# Fitting a nanobody to a cold shock protein

Charged and nonpolar side chains lie close together on the CspA-family cold shock protein of Corynebacterium otitidis. A binder must cover the nonpolar surface while giving partners to any polar groups it takes out of water. Here a 122-residue nanobody was mutated against this target, and each mutant was compared with the baseline, the best design up to that point. All structures and binding outcomes were computed, not measured.

Target sequence: MPRGKVKWYDADKGFGFASNPGFEDVYIGKQVLPEGVDELFPGQRVEFDFASGRRGPQALRLAVLDKPRTPHHKHSPEELNSMIEDVVRLLEGGVQSQLRNGRFPGRKEGEQVAEILRAIAAELDR

Starting nanobody: QVQLAESGGGLVQAGGSLRLSCAASGRTSSLRGMGWFRQAPGKERDFVAGINVDDGSTYYADSVKGRFTITRDNYKNTLYLQMDSLKPEDTAVYYCKGYLYNSLTGKYSSVWGQGTLVTVSS

Modelled complex:
Amino acid sequence: MPRGKVKWYDADKGFGFASNPGFEDVYIGKQVLPEGVDELFPGQRVEFDFASGRRGPQALRLAVLDKPRTPHHKHSPEELNSMIEDVVRLLEGGVQSQLRNGRFPGRKEGEQVAEILRAIAAELDR
Amino acid sequence: QVQLAESGGGLVQAGGSLRLSCAASGRTSSLRGMGWFRQAPGKERDFVAGINVDDGSTYYADSVKGRFTITRDNYKNTLYLQMDSLKPEDTAVYYCKGYLYNSLTGKYSSVWGQGTLVTVSS
Repeated sequence: MPRGKVKWYDADKGFGFASNPGFEDVYIGKQVLPEGVDELFPGQRVEFDFASGRRGPQALRLAVLDKPRTPHHKHSPEELNSMIEDVVRLLEGGVQSQLRNGRFPGRKEGEQVAEILRAIAAELDR
Repeated sequence: QVQLAESGGGLVQAGGSLRLSCAASGRTSSLRGMGWFRQAPGKERDFVAGINVDDGSTYYADSVKGRFTITRDNYKNTLYLQMDSLKPEDTAVYYCKGYLYNSLTGKYSSVWGQGTLVTVSS
């Protein structure tokens, strides 16, 4: 499947374009955005299938290749505190309530919380 | 909870130059991209230029390539648009857009500034 980078996307209009190296830019409609993705940023790496449409190549399917990472050691104290406050809410409101009821959190919820905990740990362990 | 504030708009003669600024404040660590859009009277809002926050790569609409330059000051969290060789058709309200990723929720979203008017007279 071809890979490219988002040039721009306008969530209010519901479309944008991605580069396809060596070829014409590819139209991205909001219908092809992955679940949970409401916006695409400039330079975001994507993988897609496309077909010729009336106005040129049009994406049929789109996947986001990398999720942005939280930058190491670049958070201000205020920003780090906000991340900690957010993860405390997720732990208290979701993870702990499930554990008290004898259940583990779902895989996606667990992975998201773990990623954030690792980012906080990396900042604190510098 | 990112706020964007544009400045630098105004009246300029054709062929002139203007520099727009967009100051980002709040939880700016969630920014992954920034850009400029514009809306001329009676027209749809159009993409002008964008920048990736992580690697600094830039993207331009064909109508502004070679005339406009987007830059970002990481220290000040401020986006700039240097507009040279301005034409009457560049007259528009210019909007700053921030592209956000929340690492706690996995959600992508965006935020807009309030806009700054640029008028190019002949």

Residues are numbered sequentially along each chain, not by an antibody scheme. All mutations are in the binder.

In the starting model, the binder's framework met target Trp8, Asp10, Asp12 and Lys13. Its three variable loops, CDR1 to CDR3, gathered around the target stretch from Glu39 to Gln44.

## The surface around target Phe41 and Pro42

The first mutant, Y59F with Y99T, was predicted to stabilize the complex. In CDR2, Phe59 kept the tyrosine's packing against target Lys7, Pro42 and Gly43 and added Lys5, whose hydrocarbon stem can suit a nonpolar ring. In CDR3, Tyr99 had spanned target Glu39 to Pro42, whereas the smaller Thr99 touched only Phe41. Framework Phe37 also moved from target Asp10 to Trp8. Neither mutation could be credited alone, and both entered the baseline.

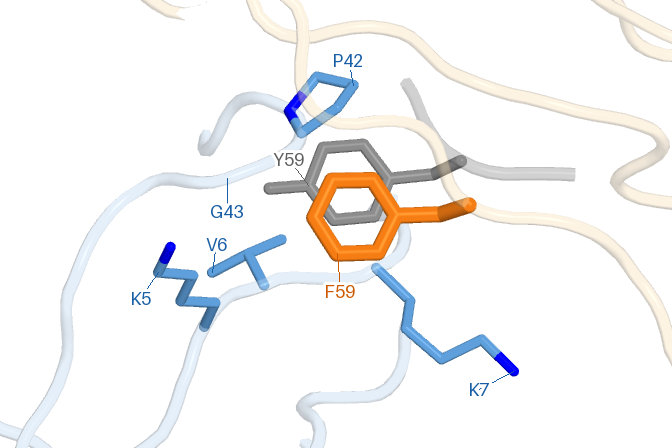
Y59F beside target Lys5, Lys7, Pro42 and Gly43, with the old side chain gray, the new one orange and target residues blue. Throughout, dashed lines are the polar contacts of just the one model drawn; some don't hold up in repeat predictions, and the text doesn't count them.

Under G33Y with I51V, the predicted interaction was strongly disfavoured. Gly33 in CDR1 had grazed target Phe41 and Pro42, and Ile51 in CDR2 had grazed Pro42. The mutant yielded no reliable binding arrangement, perhaps because a tyrosine ring could not fit where glycine had been.

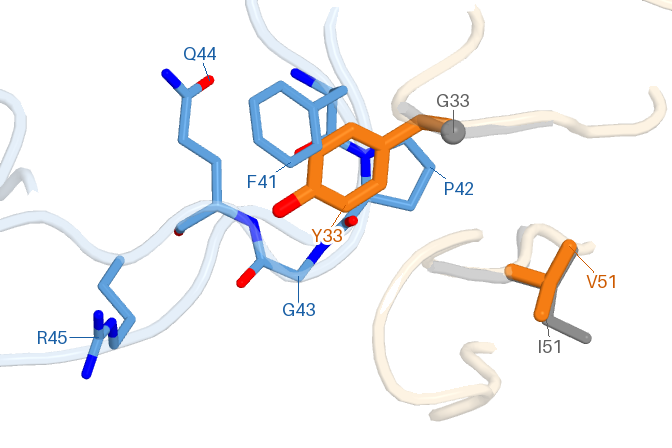
G33Y and I51V, overlaid on the baseline pose, near target Phe41, Pro42 and Gly43.

The pair G50F and Y108W greatly weakened the modelled interaction. Gly50 in CDR2 had lain just against target Pro42, while Tyr108 in CDR3 had packed against Glu39 and Phe41. No dependable complex emerged. Both mutations added bulk, but the jump from glycine to phenylalanine was much the larger and seemed likelier to cause crowding.

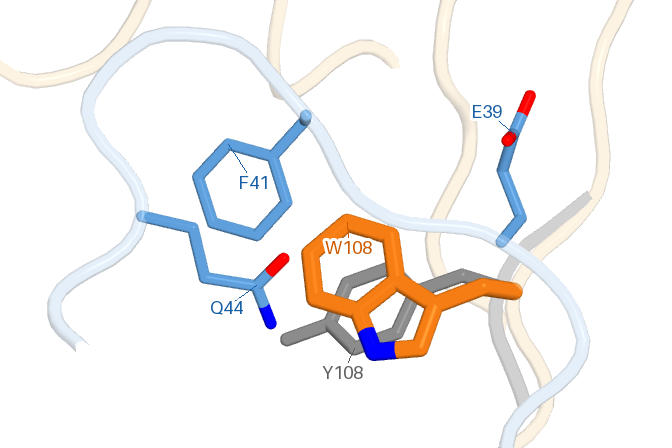
Y108W, overlaid on the baseline pose, beside target Glu39, Phe41 and Gln44.

After R32S with K107R, predicted binding was on par with the baseline. Ser32 in CDR1 still touched target Phe41, as the arginine had. In CDR3, Lys107 had only brushed target Gly36, whereas Arg107 packed against it and formed a salt bridge with Asp38. Binder Asp54 also paired with target Arg69. Exposed ion pairs often repay little more than the cost of shedding water, which may explain the tie. The baseline was retained.

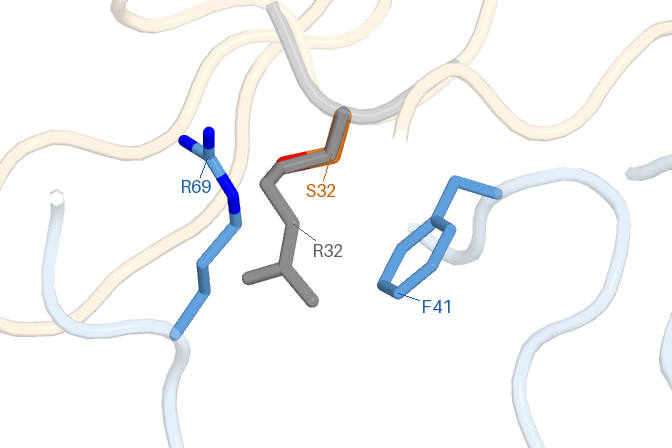
R32S near target Phe41 and Arg69, with the old binder overlaid on the new pose.

Carrying I51T and N52Q, the modelled complex appeared less stable than the baseline. Position 51 remained at the fringe of target Pro42. Its CDR2 neighbour Asn52 had hydrogen-bonded to the Pro42 backbone, but Gln52 lost that bond and simply packed against target Phe41 and Gly43. One extra methylene probably carried the amide past its partner, although Thr51 may also have disturbed the binder's own packing.

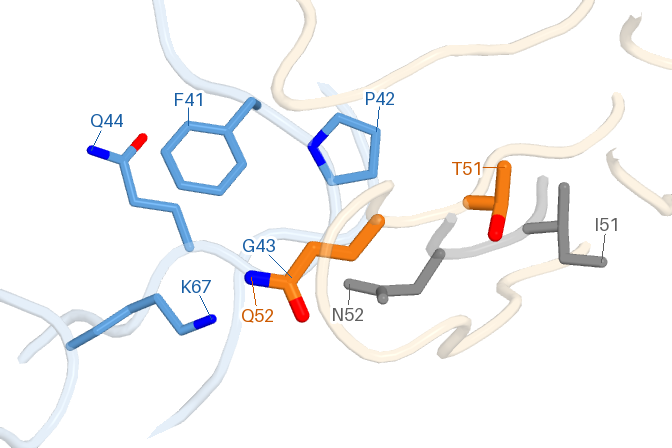
N52Q and I51T near target Phe41, Pro42 and Gly43.

G33K with G50L was predicted to destabilize the complex severely. Both glycines had lain next to target Pro42, and with long side chains in their place the binder found no convincing position. The likeliest reading was a lack of room at one or both sites.

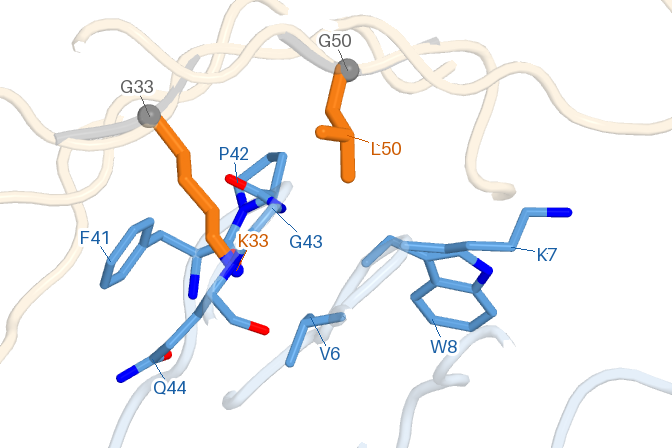
G33K and G50L, overlaid on the baseline pose, near target Trp8, Phe41 and Pro42.

## The target's Lys7 strand and Glu39

With F59D and K97S, the computed interaction was heavily disfavoured. Phe59 had covered target Lys5, Lys7, Pro42 and Gly43. Lys97 in CDR3 had formed a salt bridge with target Glu39 and a hydrogen bond to the Tyr9 backbone. Aspartate lacks the broad ring and serine lacks the reach and charge, so either could explain why no credible pose was found.

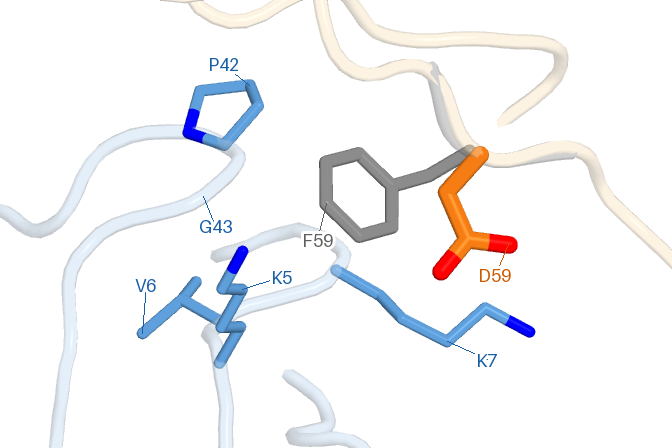
F59D, overlaid on the baseline pose, near target Lys5, Lys7 and Pro42.

The combination of F59E and S109K sharply weakened the predicted interaction. Of the ring's partners, Glu59 kept only target Lys7, and it formed no salt bridge despite the nearby lysines. Lys109 in CDR3, like the serine before it, hardly reached target Glu39. Nonpolar coverage at position 59 thus seemed to matter more than complementary charge.

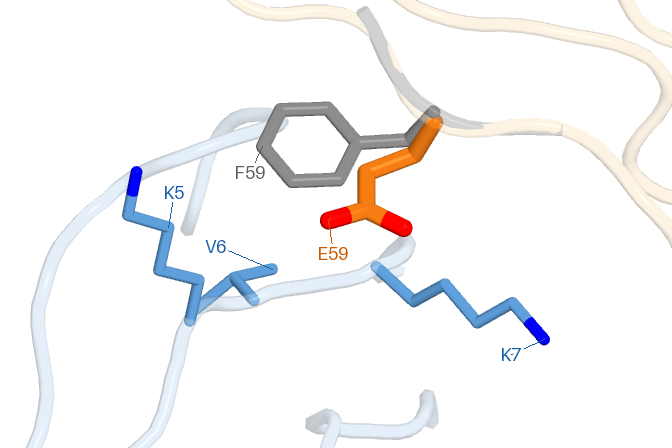
F59E beside target Lys5, Val6 and Lys7, with the old binder overlaid on the new pose.

Predicted binding after N52Q with Y108M was worse than the baseline's. Met108 preserved the tyrosine's packing against target Glu39 and Phe41 and added Pro68. Gln52, however, again gave up the hydrogen bond to the target Pro42 backbone. That shared loss cast suspicion on N52Q, though it was never tested alone.

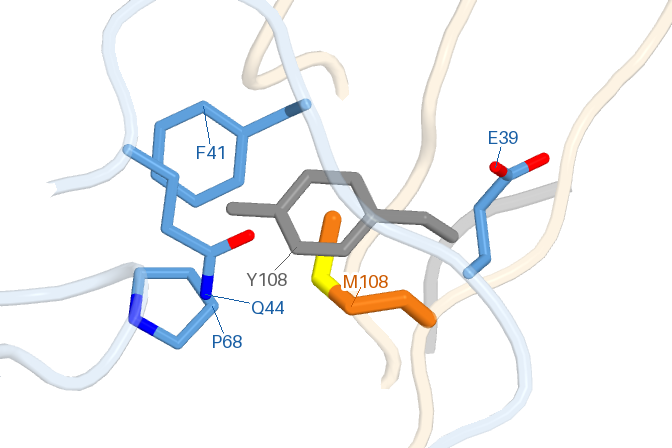
Y108M among target Glu39, Phe41, Gln44 and Pro68.

## Target Arg69 and the CDR2 face

With D54E and Y101E, the computed complex appeared more stable than the baseline. Asp54 in CDR2 had made no lasting contact, and Glu54 just reached target Arg69. In CDR3, Tyr101 had only skimmed Arg69, but Glu101 hydrogen-bonded to its backbone. A carboxylate is a good acceptor for a backbone NH, and negative charge may have suited the neighbouring arginine, although neither glutamate formed a salt bridge with it. Both mutations were carried forward.

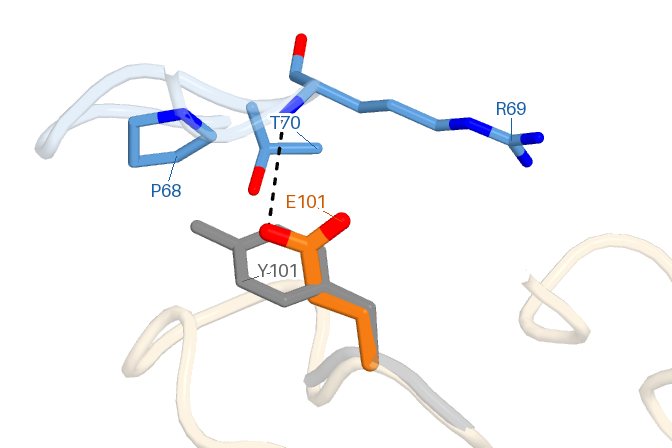
Y101E near target Pro68, Arg69 and Thr70, with the old binder overlaid on the new pose.

R27M with G50P was predicted to destabilize the complex greatly. Position 27 in CDR1 made no stable contact as either residue. Pro50 pressed on target Pro42, which glycine had only grazed, and the binder shifted, losing packing against target Lys5, Trp8 and Lys13. Proline's bulk or rigid backbone probably gained one local contact at the expense of the wider fit.

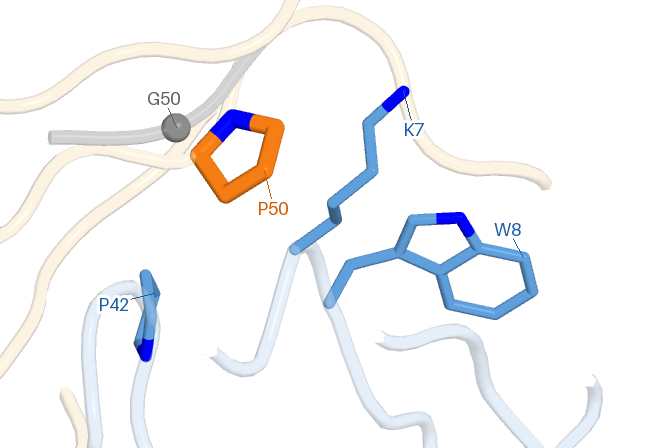
G50P near target Lys7, Trp8 and Pro42.

Under F59Y with T105D, the predicted interaction was essentially unaffected. Tyr59 packed against target Lys7, Pro42 and Gly43 but missed Lys5, and position 105 in CDR3 stayed clear of the target. Either aromatic ring therefore seemed acceptable at position 59, with the Lys5 contact worth little. The baseline kept Phe59 and Thr105.

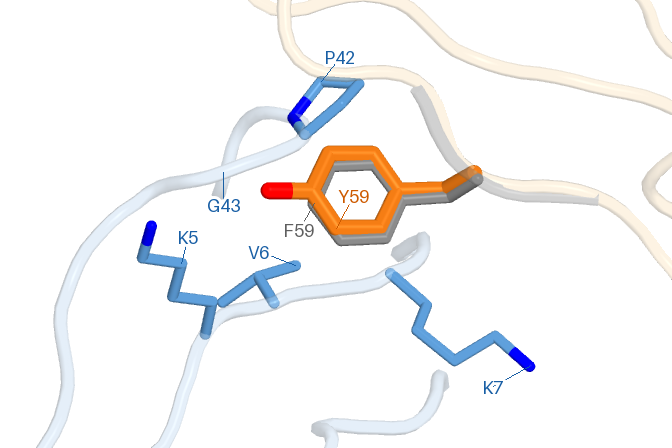
F59Y beside target Lys5, Lys7, Pro42 and Gly43.

## CDR3 and both sides of target Phe41

Pairing F59Y with Y108R weakened the modelled interaction. Tyr59 again missed target Lys5. Arg108 kept the tyrosine's packing against target Glu39 and Phe41 and its hydrogen bond to Gln44, and added a bond to the Glu39 backbone. Binder Ser110 lost its packing against Glu39, however, and binder Arg27 approached both target Glu85 and the like-charged Arg89. Since Tyr59 had just been tolerated, the cost may have come from partly burying a charge at position 108.

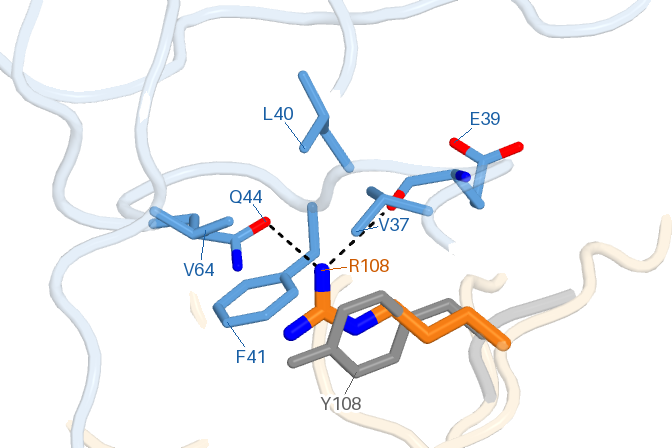
Y108R near target Glu39, Phe41 and Gln44, with the old binder overlaid on the new pose.

After L104T with Y108W, predicted binding was better than the baseline's. In CDR3, Leu104 had scarcely met target Ala119, whereas Thr104 packed against His73. Trp108 gave up the hydrogen bond to target Gln44 but spread across Val37, Glu39, Phe41, Gln44, Val64 and Pro68. The broad indole plausibly suited this largely nonpolar patch, though Thr104 may have shared the credit. Both joined the baseline, and the result pointed to G50F as the problem in the earlier Trp108 mutant.

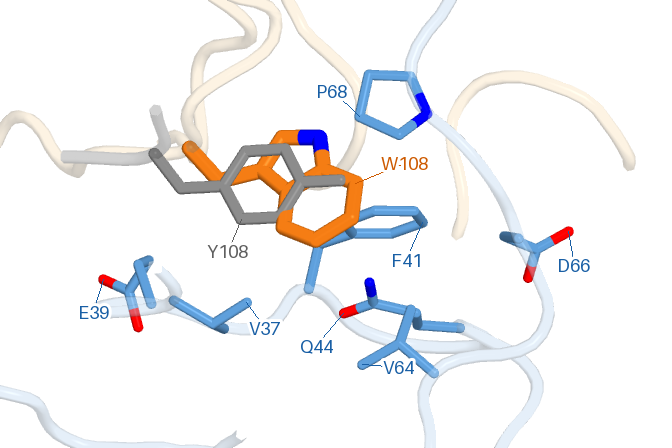
Y108W among target Val37, Glu39, Phe41, Gln44, Val64 and Pro68.

Carrying G33A and F59I, the modelled complex appeared far less stable than the baseline. Ala33 pressed against target Phe41 and Pro42, while Ile59 kept Lys7 and Pro42 but lost Lys5 and Gly43. Binder Tyr60 lost its backbone hydrogen bond to target Lys7, and packing against target Trp8 and Glu39 also diminished. Even a methyl at position 33 may have wedged the surfaces apart, or branched isoleucine may have replaced the flat ring poorly.

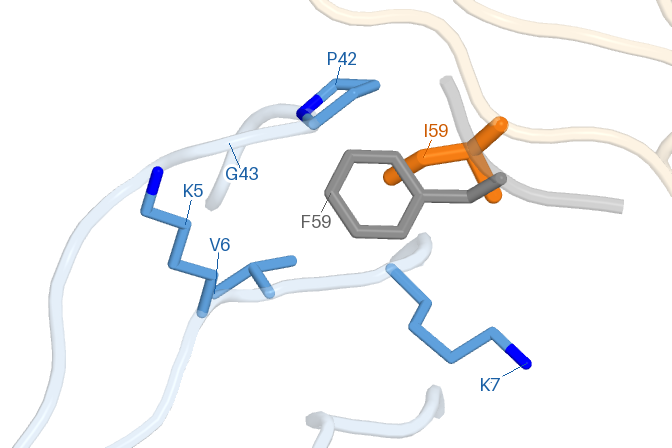
F59I beside target Lys5, Lys7, Pro42 and Gly43.

M34T with G106E was predicted to destabilize the complex. Position 34 in CDR1 remained marginal to target Pro42. In CDR3, Glu106 packed against target Pro68, which glycine had only brushed, and nearby binder residues gained contacts with target Lys67, Arg69 and Pro71. These contacts did not explain the decline, which might have arisen within the binder's own fold.

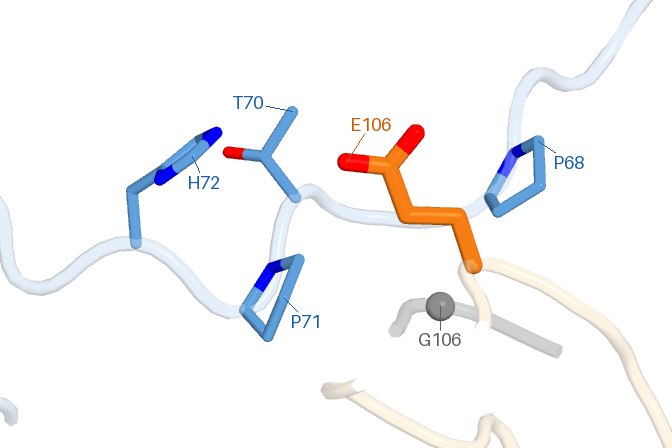
G106E near target Pro68, Thr70, Pro71 and His72.

## The assembled interface

The best design carried D54E, Y59F, Y99T, Y101E, L104T and Y108W. It was predicted to bind far better than the starting nanobody, with a confidently modelled interface.

Final nanobody: QVQLAESGGGLVQAGGSLRLSCAASGRTSSLRGMGWFRQAPGKERDFVAGINVEDGSTFYADSVKGRFTITRDNYKNTLYLQMDSLKPEDTAVYYCKGTLENSTTGKWSSVWGQGTLVTVSS

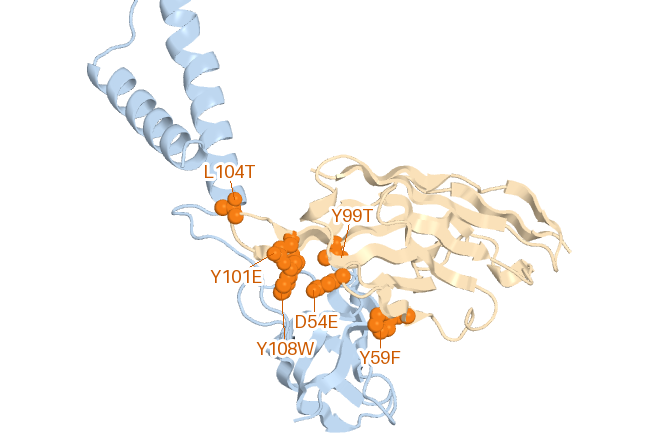
The final complex, with the target pale blue, the binder pale orange and side chains that differ from the start as orange spheres.

The predictions favoured two aromatic anchors in the binder: phenylalanine or tyrosine at 59, over target Lys7, Pro42 and Gly43, and tryptophan at 108, over the patch around target Phe41. They also favoured keeping glycine at 33 and 50, where target Pro42 appeared to leave little room.

The preferred polar contacts were binder Asn52 to the target Pro42 backbone, Lys97 to target Glu39 and the Tyr9 backbone, and Glu101 to the target Arg69 backbone. Thr99, Thr104 and Glu54 arrived in successful pairs, with their separate contributions unknown. Framework packing against target Trp8 and salt bridges to target Asp10, Asp12 and Lys13 completed the modelled interface, though those binder residues were never varied.

Although every mutation was tested with a partner, the predictions argued against any side chain at binder positions 33 or 50, an acidic or branched residue at 59, a longer amide at 52 and arginine at 108. Added contacts alone were no guarantee of better predicted binding.